# Designing a minibinder against a DUF4019 protein

The target is a DUF4019 domain-containing protein from Parasphingorhabdus.

Target sequence: MTEGAEMAETAVERLHMDYNAERFDKIYDAATKEYKAATTREMNNRLFKTIRKRLGKVVDAKRTGWNVNATTNGTFVSLVYETEFEKGKGQESYQMKVYDGSAKMNGFNVNSPELMVELEE

Starting binder: MKYNFSISVFVDPKDKKDILKSGPRLIIEFEIDGKEKAEALLYKKGKILFYALSNNEEIKKNIYKEYKKLKKQIKKIIKIFYGKDYEIEVIK

Structure prediction before any mutation:
Amino acid sequence: MTEGAEMAETAVERLHMDYNAERFDKIYDAATKEYKAATTREMNNRLFKTIRKRLGKVVDAKRTGWNVNATTNGTFVSLVYETEFEKGKGQESYQMKVYDGSAKMNGFNVNSPELMVELEE
Amino acid sequence: MKYNFSISVFVDPKDKKDILKSGPRLIIEFEIDGKEKAEALLYKKGKILFYALSNNEEIKKNIYKEYKKLKKQIKKIIKIFYGKDYEIEVIK
């Protein structure tokens, strides 16, 4: 069954639209209760703002993997993307919690060579 | 020397027996030989837990050596991503 994965992909597409428009409050508002307990609106917005500054907008995103995990705390879909940003390429992963008719973001990870920093000794 | 960072918010979907903790995470890759990774987890009590992402003793040694050498600079980056100058507790 891929219906949950399709809903999760749709939610990520919406997240990318909000990210590009710097509507970070909307990303936070659309997330799960668990996500909101794990971080604050202020921290969520700061992290996405930092990513947005370093990488720019999402230009294209290709889902390269997905997985479904049914647990006692709900059904989760993990999605992996190879993402082209304005300033470079990166990898994204999202954990999405599946509900009847929707999916909500429950966690994310972003990695990119453009997040690389030279440290002076 | 260049250091790569991944940015995340993690929610532990498991029960309380899981040692992983929910919250913002900054994963730091040390460019020694591509295996040295550490995590700076913003723990809900308002401090950073810093630990190696490896069970290999030699890899851990390399990570903590680099951390000690570059602590000041790593703290600056953590402050940039997290917005505050949090206390860092190293977990070995």

All structures and binding outcomes here are computational estimates, and none has been measured.

## The binder's first strand and its surroundings

Trial 1 applies F5W/S22L/G83R to the starting design, the first parent. Binder Phe5 packs against target Val117, while Ser22 and Gly83 graze target Ala38 and Arg46. The change is predicted to hurt binding severely. No reliable pose emerges; all three side chains grow, so crowding is one possible cause.

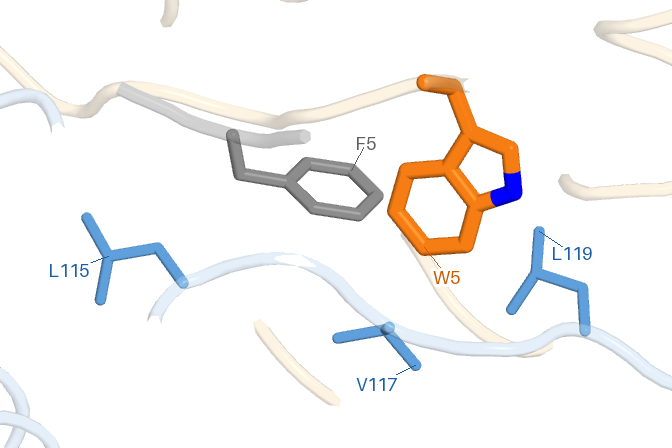
F5W, overlaid on the parent's pose near target Leu115, Val117 and Leu119, with the old side chain gray, the new one orange and target residues blue. Here and below, any dashes link polar atoms that lie close in one sampled model; only those that persist from model to model count as bonds in the text.

Trial 2 makes Y3A/S8Y/K14M/L42I. Binder Tyr3 pairs its backbone with target Val117 and rests on Leu119, and Ser8 lies against target Asn109. Lys14 and Leu42 brush target Asn73 and Met43. These swaps may render the binder less potent than the parent in the model. Ala3 and Tyr8 keep their partners and Met14 reaches target Thr71, but binder Ser6 loses its hydrogen bond to target Asn109. Alanine probably also covers target Leu119 less well than a ring does.

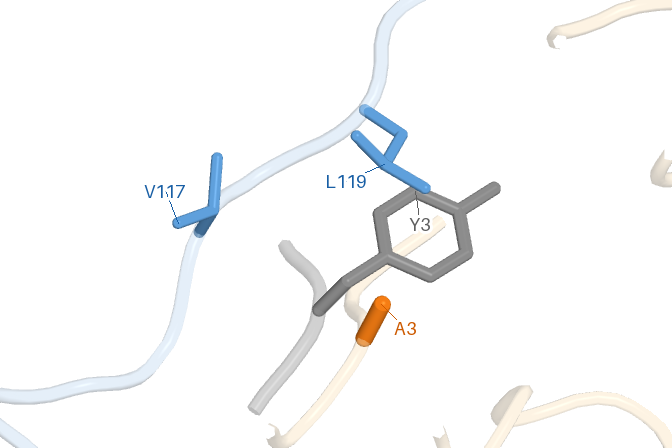
Y3A beside target Val117 and Leu119.

Trial 3 introduces K2E/Y82L/G83A. Binder Lys2 lies against target Met116 and Glu118, Tyr82 meets target Met43, and Gly83 skims target Arg46. Should the binder carry these swaps, its affinity is expected to fall sharply. The complex cannot be placed with confidence. Repulsion between the new Glu2 and target Glu118 could contribute, as could losing the ring at position 82.

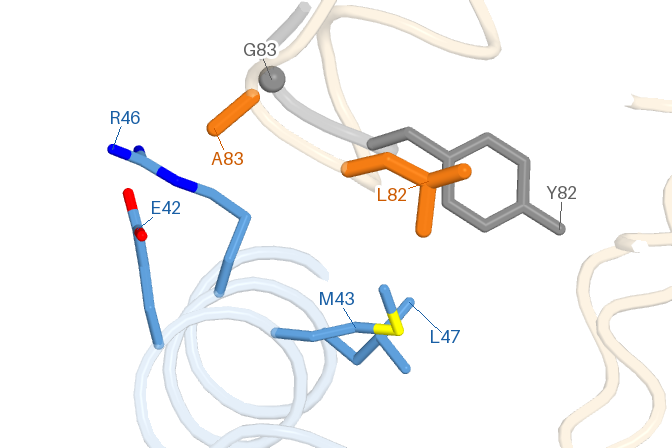
Y82L/G83A near target Glu42, Met43, Arg46 and Leu47.

Trial 4 tests Y3F/S8R/Q73F. Binder Tyr3 and Gln73 both touch target Leu119, and Ser8 touches target Asn109. With these swaps in place, the modelled target is engaged far worse than by the parent. Phe73 packs on target Val117 and Leu119, and Arg8 stays beside Asn109. However, Phe3 lacks the backbone bond to target Val117, and binder Ser6 and Phe81 lose their bonds to target Asn109 and Arg46. The added nonpolar contact apparently cannot offset the missing hydrogen bonds.

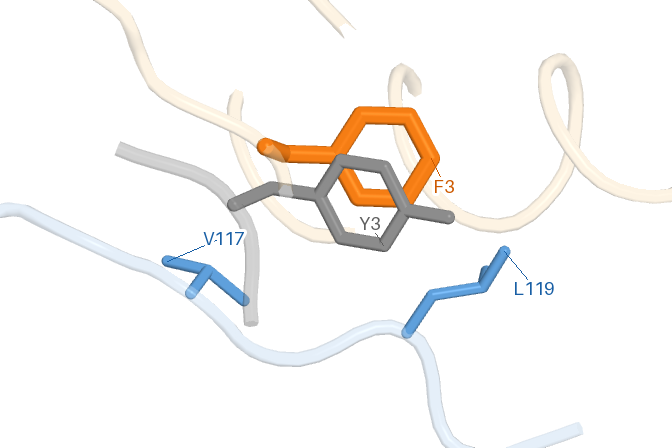
Y3F beside target Val117 and Leu119.

Trial 5 brings in N4K/V11L/L42A. Binder Asn4 contacts target Met116, Val11 sits against target Glu34 and Asn106, and Leu42 only grazes target Met43. The change is computed to damage binding badly. No dependable pose is found. Leucine favors a strand less than valine does, and alanine might leave a gap in the binder's fold, but neither idea is tested separately.

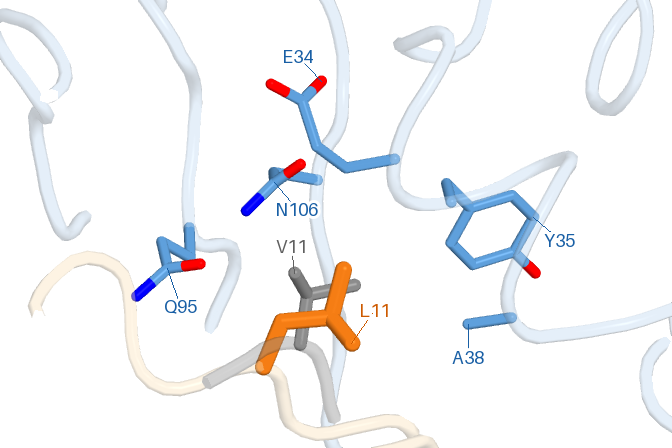
V11L among target Glu34, Tyr35, Ala38, Gln95 and Asn106.

## Binder positions facing the target's helices

Trial 6 makes F10L/L70R/F81Y. Binder Phe10 and Leu70 lie just within reach of target Ala38 and Glu121. Phe81 packs on target Thr50, and its backbone accepts a hydrogen bond from target Arg46. The swaps may leave the binder far less potent than the parent, according to the prediction. The variant has no trustworthy pose, so contacts cannot show which swap is responsible.

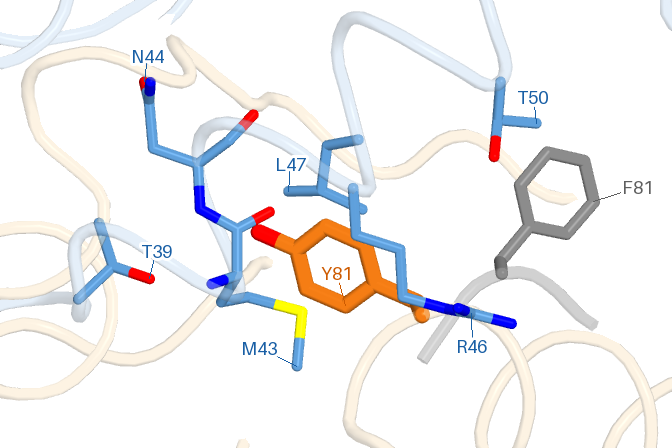
F81Y, overlaid on the parent's pose near target Met43, Arg46, Leu47 and Thr50.

Trial 7 applies S22E/P24G/L42I. Binder Pro24 nestles against target Thr39 and Met43, while Ser22 and Leu42 make glancing contact with target Ala38 and Met43. If the binder carries this set, its predicted affinity drops steeply. The model settles on no clear arrangement. Glycine removes both proline's packing surface and its rigidity, which plausibly loosens this part of the interface.

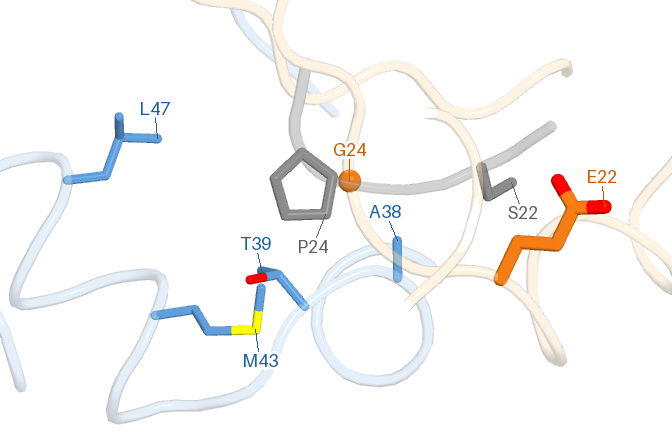
P24G/S22E near target Ala38, Thr39, Met43 and Leu47.

Trial 8 combines K44Y/F81Y/Y82F. Binder Lys44 has no consistent partner, Phe81 meets target Arg46 and Thr50, and Tyr82 touches target Met43. With these swaps, the target is predicted to be engaged better than by the parent, and the variant becomes the new parent. Tyr44 packs on target Met43, and Phe82 spans Met43 and Leu47. Tyr81 keeps target Thr50, packs on Leu115 and hydrogen-bonds to that residue's backbone.

The hydroxyl at 81 thus seems to find a polar partner, while a plain ring at 82 suits a greasy patch. No swap earns sole credit, and F81Y also appears in trial 6, so its companions matter.

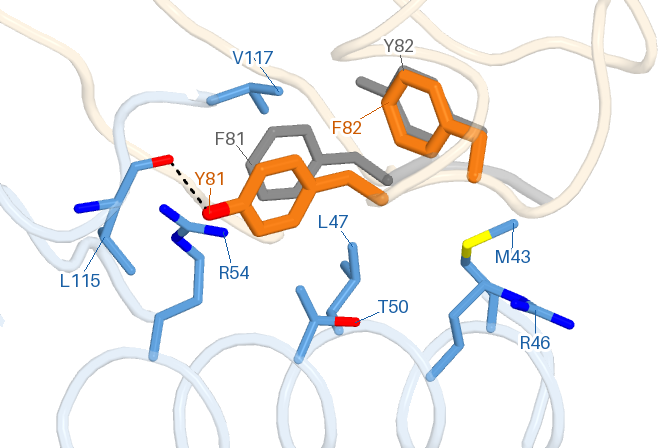
F81Y/Y82F near target Met43, Leu47, Thr50 and Leu115.

Trial 9 tries V9I/G23E/F82Y. Binder Val9 pairs its backbone with target Phe108 and packs among Tyr35, Thr39 and Phe108. Gly23 skims target Ala38, and Phe82 covers target Met43 and Leu47. The change is expected to hurt binding greatly. No credible pose results. Isoleucine may overfill a snug site, and Tyr82 returns a hydroxyl to a nonpolar surface, though Glu23 could equally be at fault.

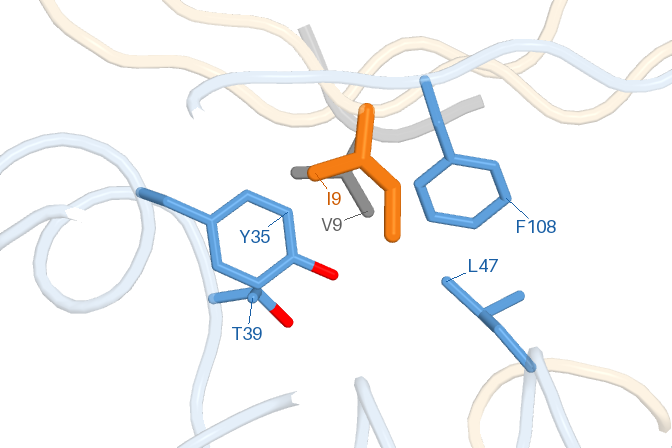
V9I among target Tyr35, Thr39, Leu47 and Phe108.

Trial 10 makes F5L/I80M/F82V. Binder Phe5 packs on target Leu115 and Met116, with a backbone bond to Asn111. Ile80 touches target Val117, and Phe82 touches target Met43 and Leu47. In the model, these swaps may render the binder much less potent than the parent. Its placement becomes uncertain. All three positions stay nonpolar, which suggests that shape matters as well as hydrophobicity.

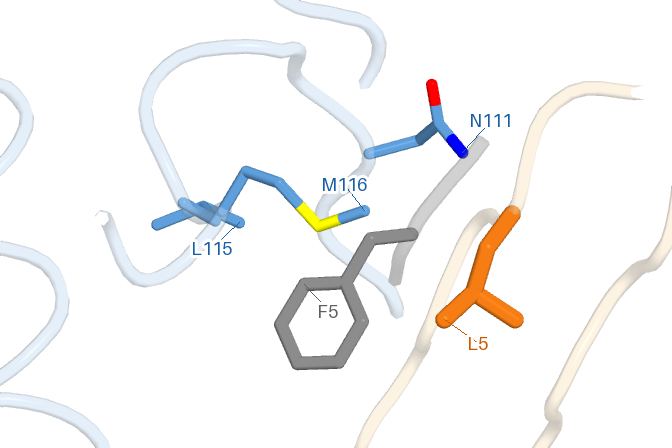
F5L, overlaid on the parent's pose near target Asn111, Leu115 and Met116.

## The paired strands and the helix end

Trial 11 introduces S6N/I19K/I32K. Binder Ser6 hydrogen-bonds to target Asn109 and touches Asn111, whereas Ile19 and Ile32 have no lasting target contact. Should the binder carry these swaps, its computed affinity will rise, and the variant takes over as parent. Asn6 keeps the hydrogen bond and packs on both target asparagines. Binder Ser8 gains a bond to the backbone of target Phe108, although Ile7 leaves target Leu47. The longer amide may suit this polar stretch, but the lysines, which remain off the interface, could help indirectly.

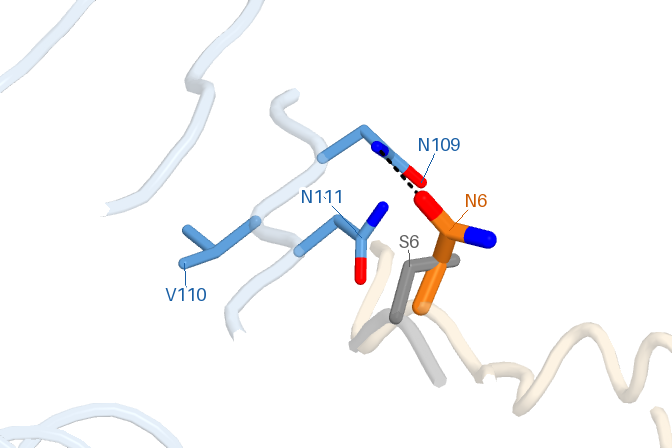
S6N beside target Asn109, Val110 and Asn111.

Trial 12 tests F10H/F30Y/E36I/K37Y. Binder Phe10 grazes target Ala38, and the other three residues make no steady contact. With this set in place, the modelled target is engaged better than by the parent, so these swaps are carried forward too. His10 packs on target Asn109, while the other new residues stay clear of the target.

The pose also shifts, sliding the binder's first strand by two residues. Binder Met1 now pairs with target Glu121, Tyr3 with Leu119, Val9 with Val110 and Val11 with Phe108. A polar ring beside target Asn109 may favor this longer pairing, but the swaps away from the interface could also contribute.

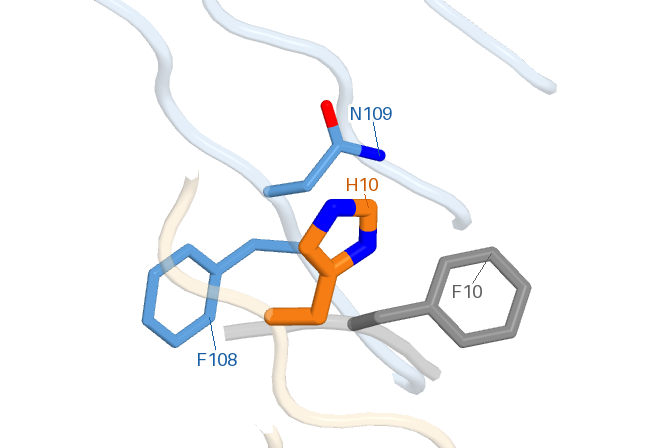
F10H near target Phe108 and Asn109, with the earlier binder overlaid on the variant's pose.

Trial 13 applies M1R/Y81N/F82L. Binder Met1 pairs with target Glu121, Tyr81 holds target Thr50 and Leu115, and Phe82 covers target Met43 and Leu47. The change is predicted to weaken binding substantially. Asn81 keeps target Thr50 but loses Leu115, and Leu82 reaches only target Met43. The strand slips back, pairing Arg1 with target Leu119 and Tyr3 with Val117. The smaller side chains at 81 and 82 probably cannot span what the rings did.

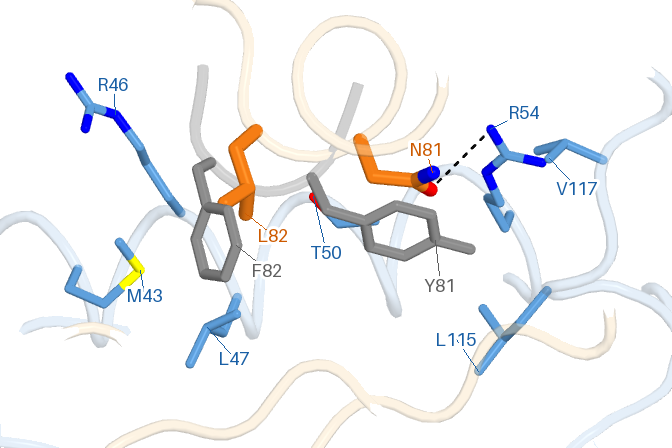
Y81N/F82L near target Met43, Leu47, Thr50 and Leu115.

Trial 14 makes M1E/P24R/Y43E. Binder Met1 pairs with target Glu121, Pro24 rests on target Thr39 and Met43, and Tyr43 also packs on target Met43. These swaps may make the binder far less potent than the parent, by the model's estimate. No convincing pose is obtained. Two charges now replace uncharged packing around target Met43, and Glu1 may be repelled by the target's acidic tail.

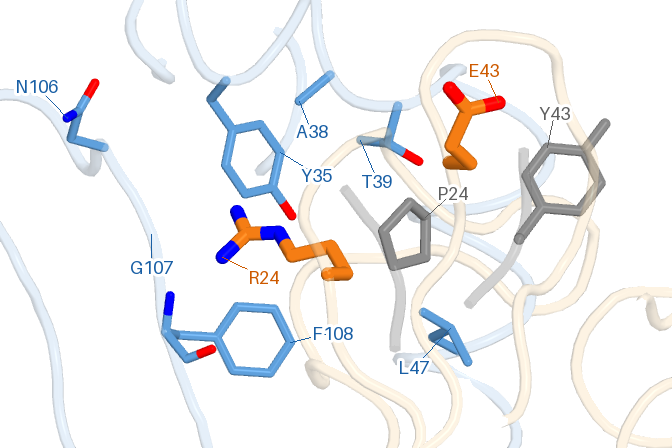
P24R/Y43E, overlaid on the parent's pose near target Tyr35, Ala38, Thr39 and Leu47.

Trial 15 brings in K2V/V9F/L70H. Binder Lys2 lies against target Glu118 and Glu120, and Leu70 against target Glu121. Val9 packs on target Leu47, Ile51 and Phe108 and pairs with Val110. If the binder carries these swaps, its affinity is expected to plunge. Val2 loses steady contact, and His70 only brushes the target's tail. The pose shifts, with Phe9 pairing to target Phe108 and packing near Tyr35 and Thr39. The ring may be too bulky for valine's site, and removing Lys2 likely forfeits a charge attraction.

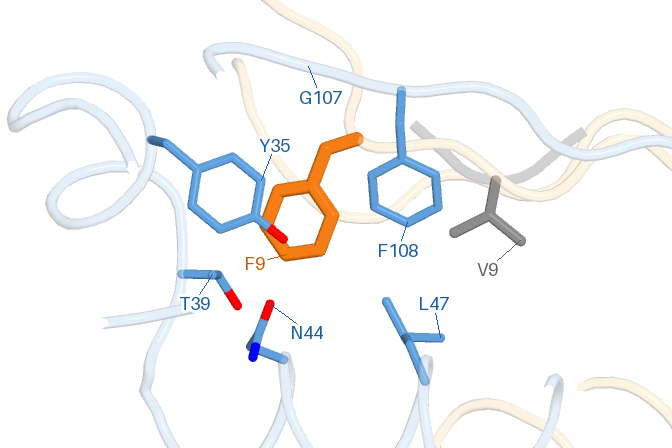
V9F near target Tyr35, Thr39, Leu47 and Phe108, with the earlier binder overlaid on the variant's pose.

Trial 16 restores three starting residues with H10F/Y81F/F82Y. Binder His10 touches target Asn109, Tyr81 bonds to the backbone of target Leu115, and Phe82 covers target Met43 and Leu47. With these swaps, the target is engaged worse than by the parent in the prediction. Phe10 merely grazes target Ala38, Phe81 has no hydroxyl for Leu115, and Tyr82 loses Leu47. The pose shifts and the pairing with target Leu119 and Glu121 disappears, suggesting that the parent's three residues help as a group.

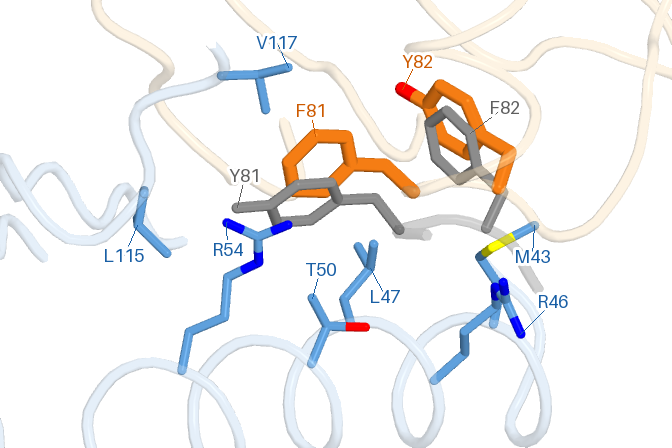
Y81F/F82Y near target Met43, Arg46, Leu47, Thr50 and Leu115.

## The complex as a whole

The best design comes from trial 12 and carries S6N/F10H/I19K/F30Y/I32K/E36I/K37Y/K44Y/F81Y/Y82F. It is predicted to bind far better than the starting design, with a confidently modelled interface.

Final binder: MKYNFNISVHVDPKDKKDKLKSGPRLIIEYEKDGKIYAEALLYYKGKILFYALSNNEEIKKNIYKEYKKLKKQIKKIIKIYFGKDYEIEVIK

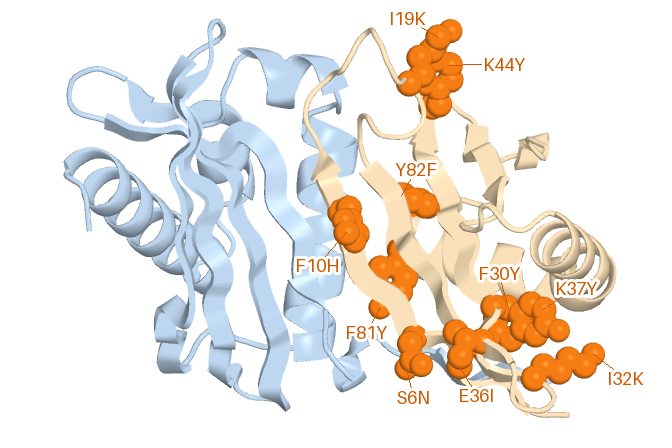
The final complex, with the target pale blue, the binder pale orange and side chains that differ from the start as orange spheres.

The predictions favor a long binder strand whose backbone pairs with target Phe108, Val110, Val117, Leu119 and Glu121. Along it, they favor Phe5 over target Val117 and Leu119, compact valines at 9 and 11, polar His10 by target Asn109, and Lys2 near the target's glutamates. Against the target's helices, they favor Tyr81 reaching from Thr50 to the Leu115 backbone, Phe82 on Met43 and Leu47, and Pro24 and Tyr43 around target Met43.

Because every trial changes several residues, the cautions apply to combinations. The predictions disfavor those that enlarge binder positions 9 or 11, replace Phe5 or Pro24, shrink the rings at 81 and 82, add charge around target Met43, or bring acidic residues to the target's acidic tail.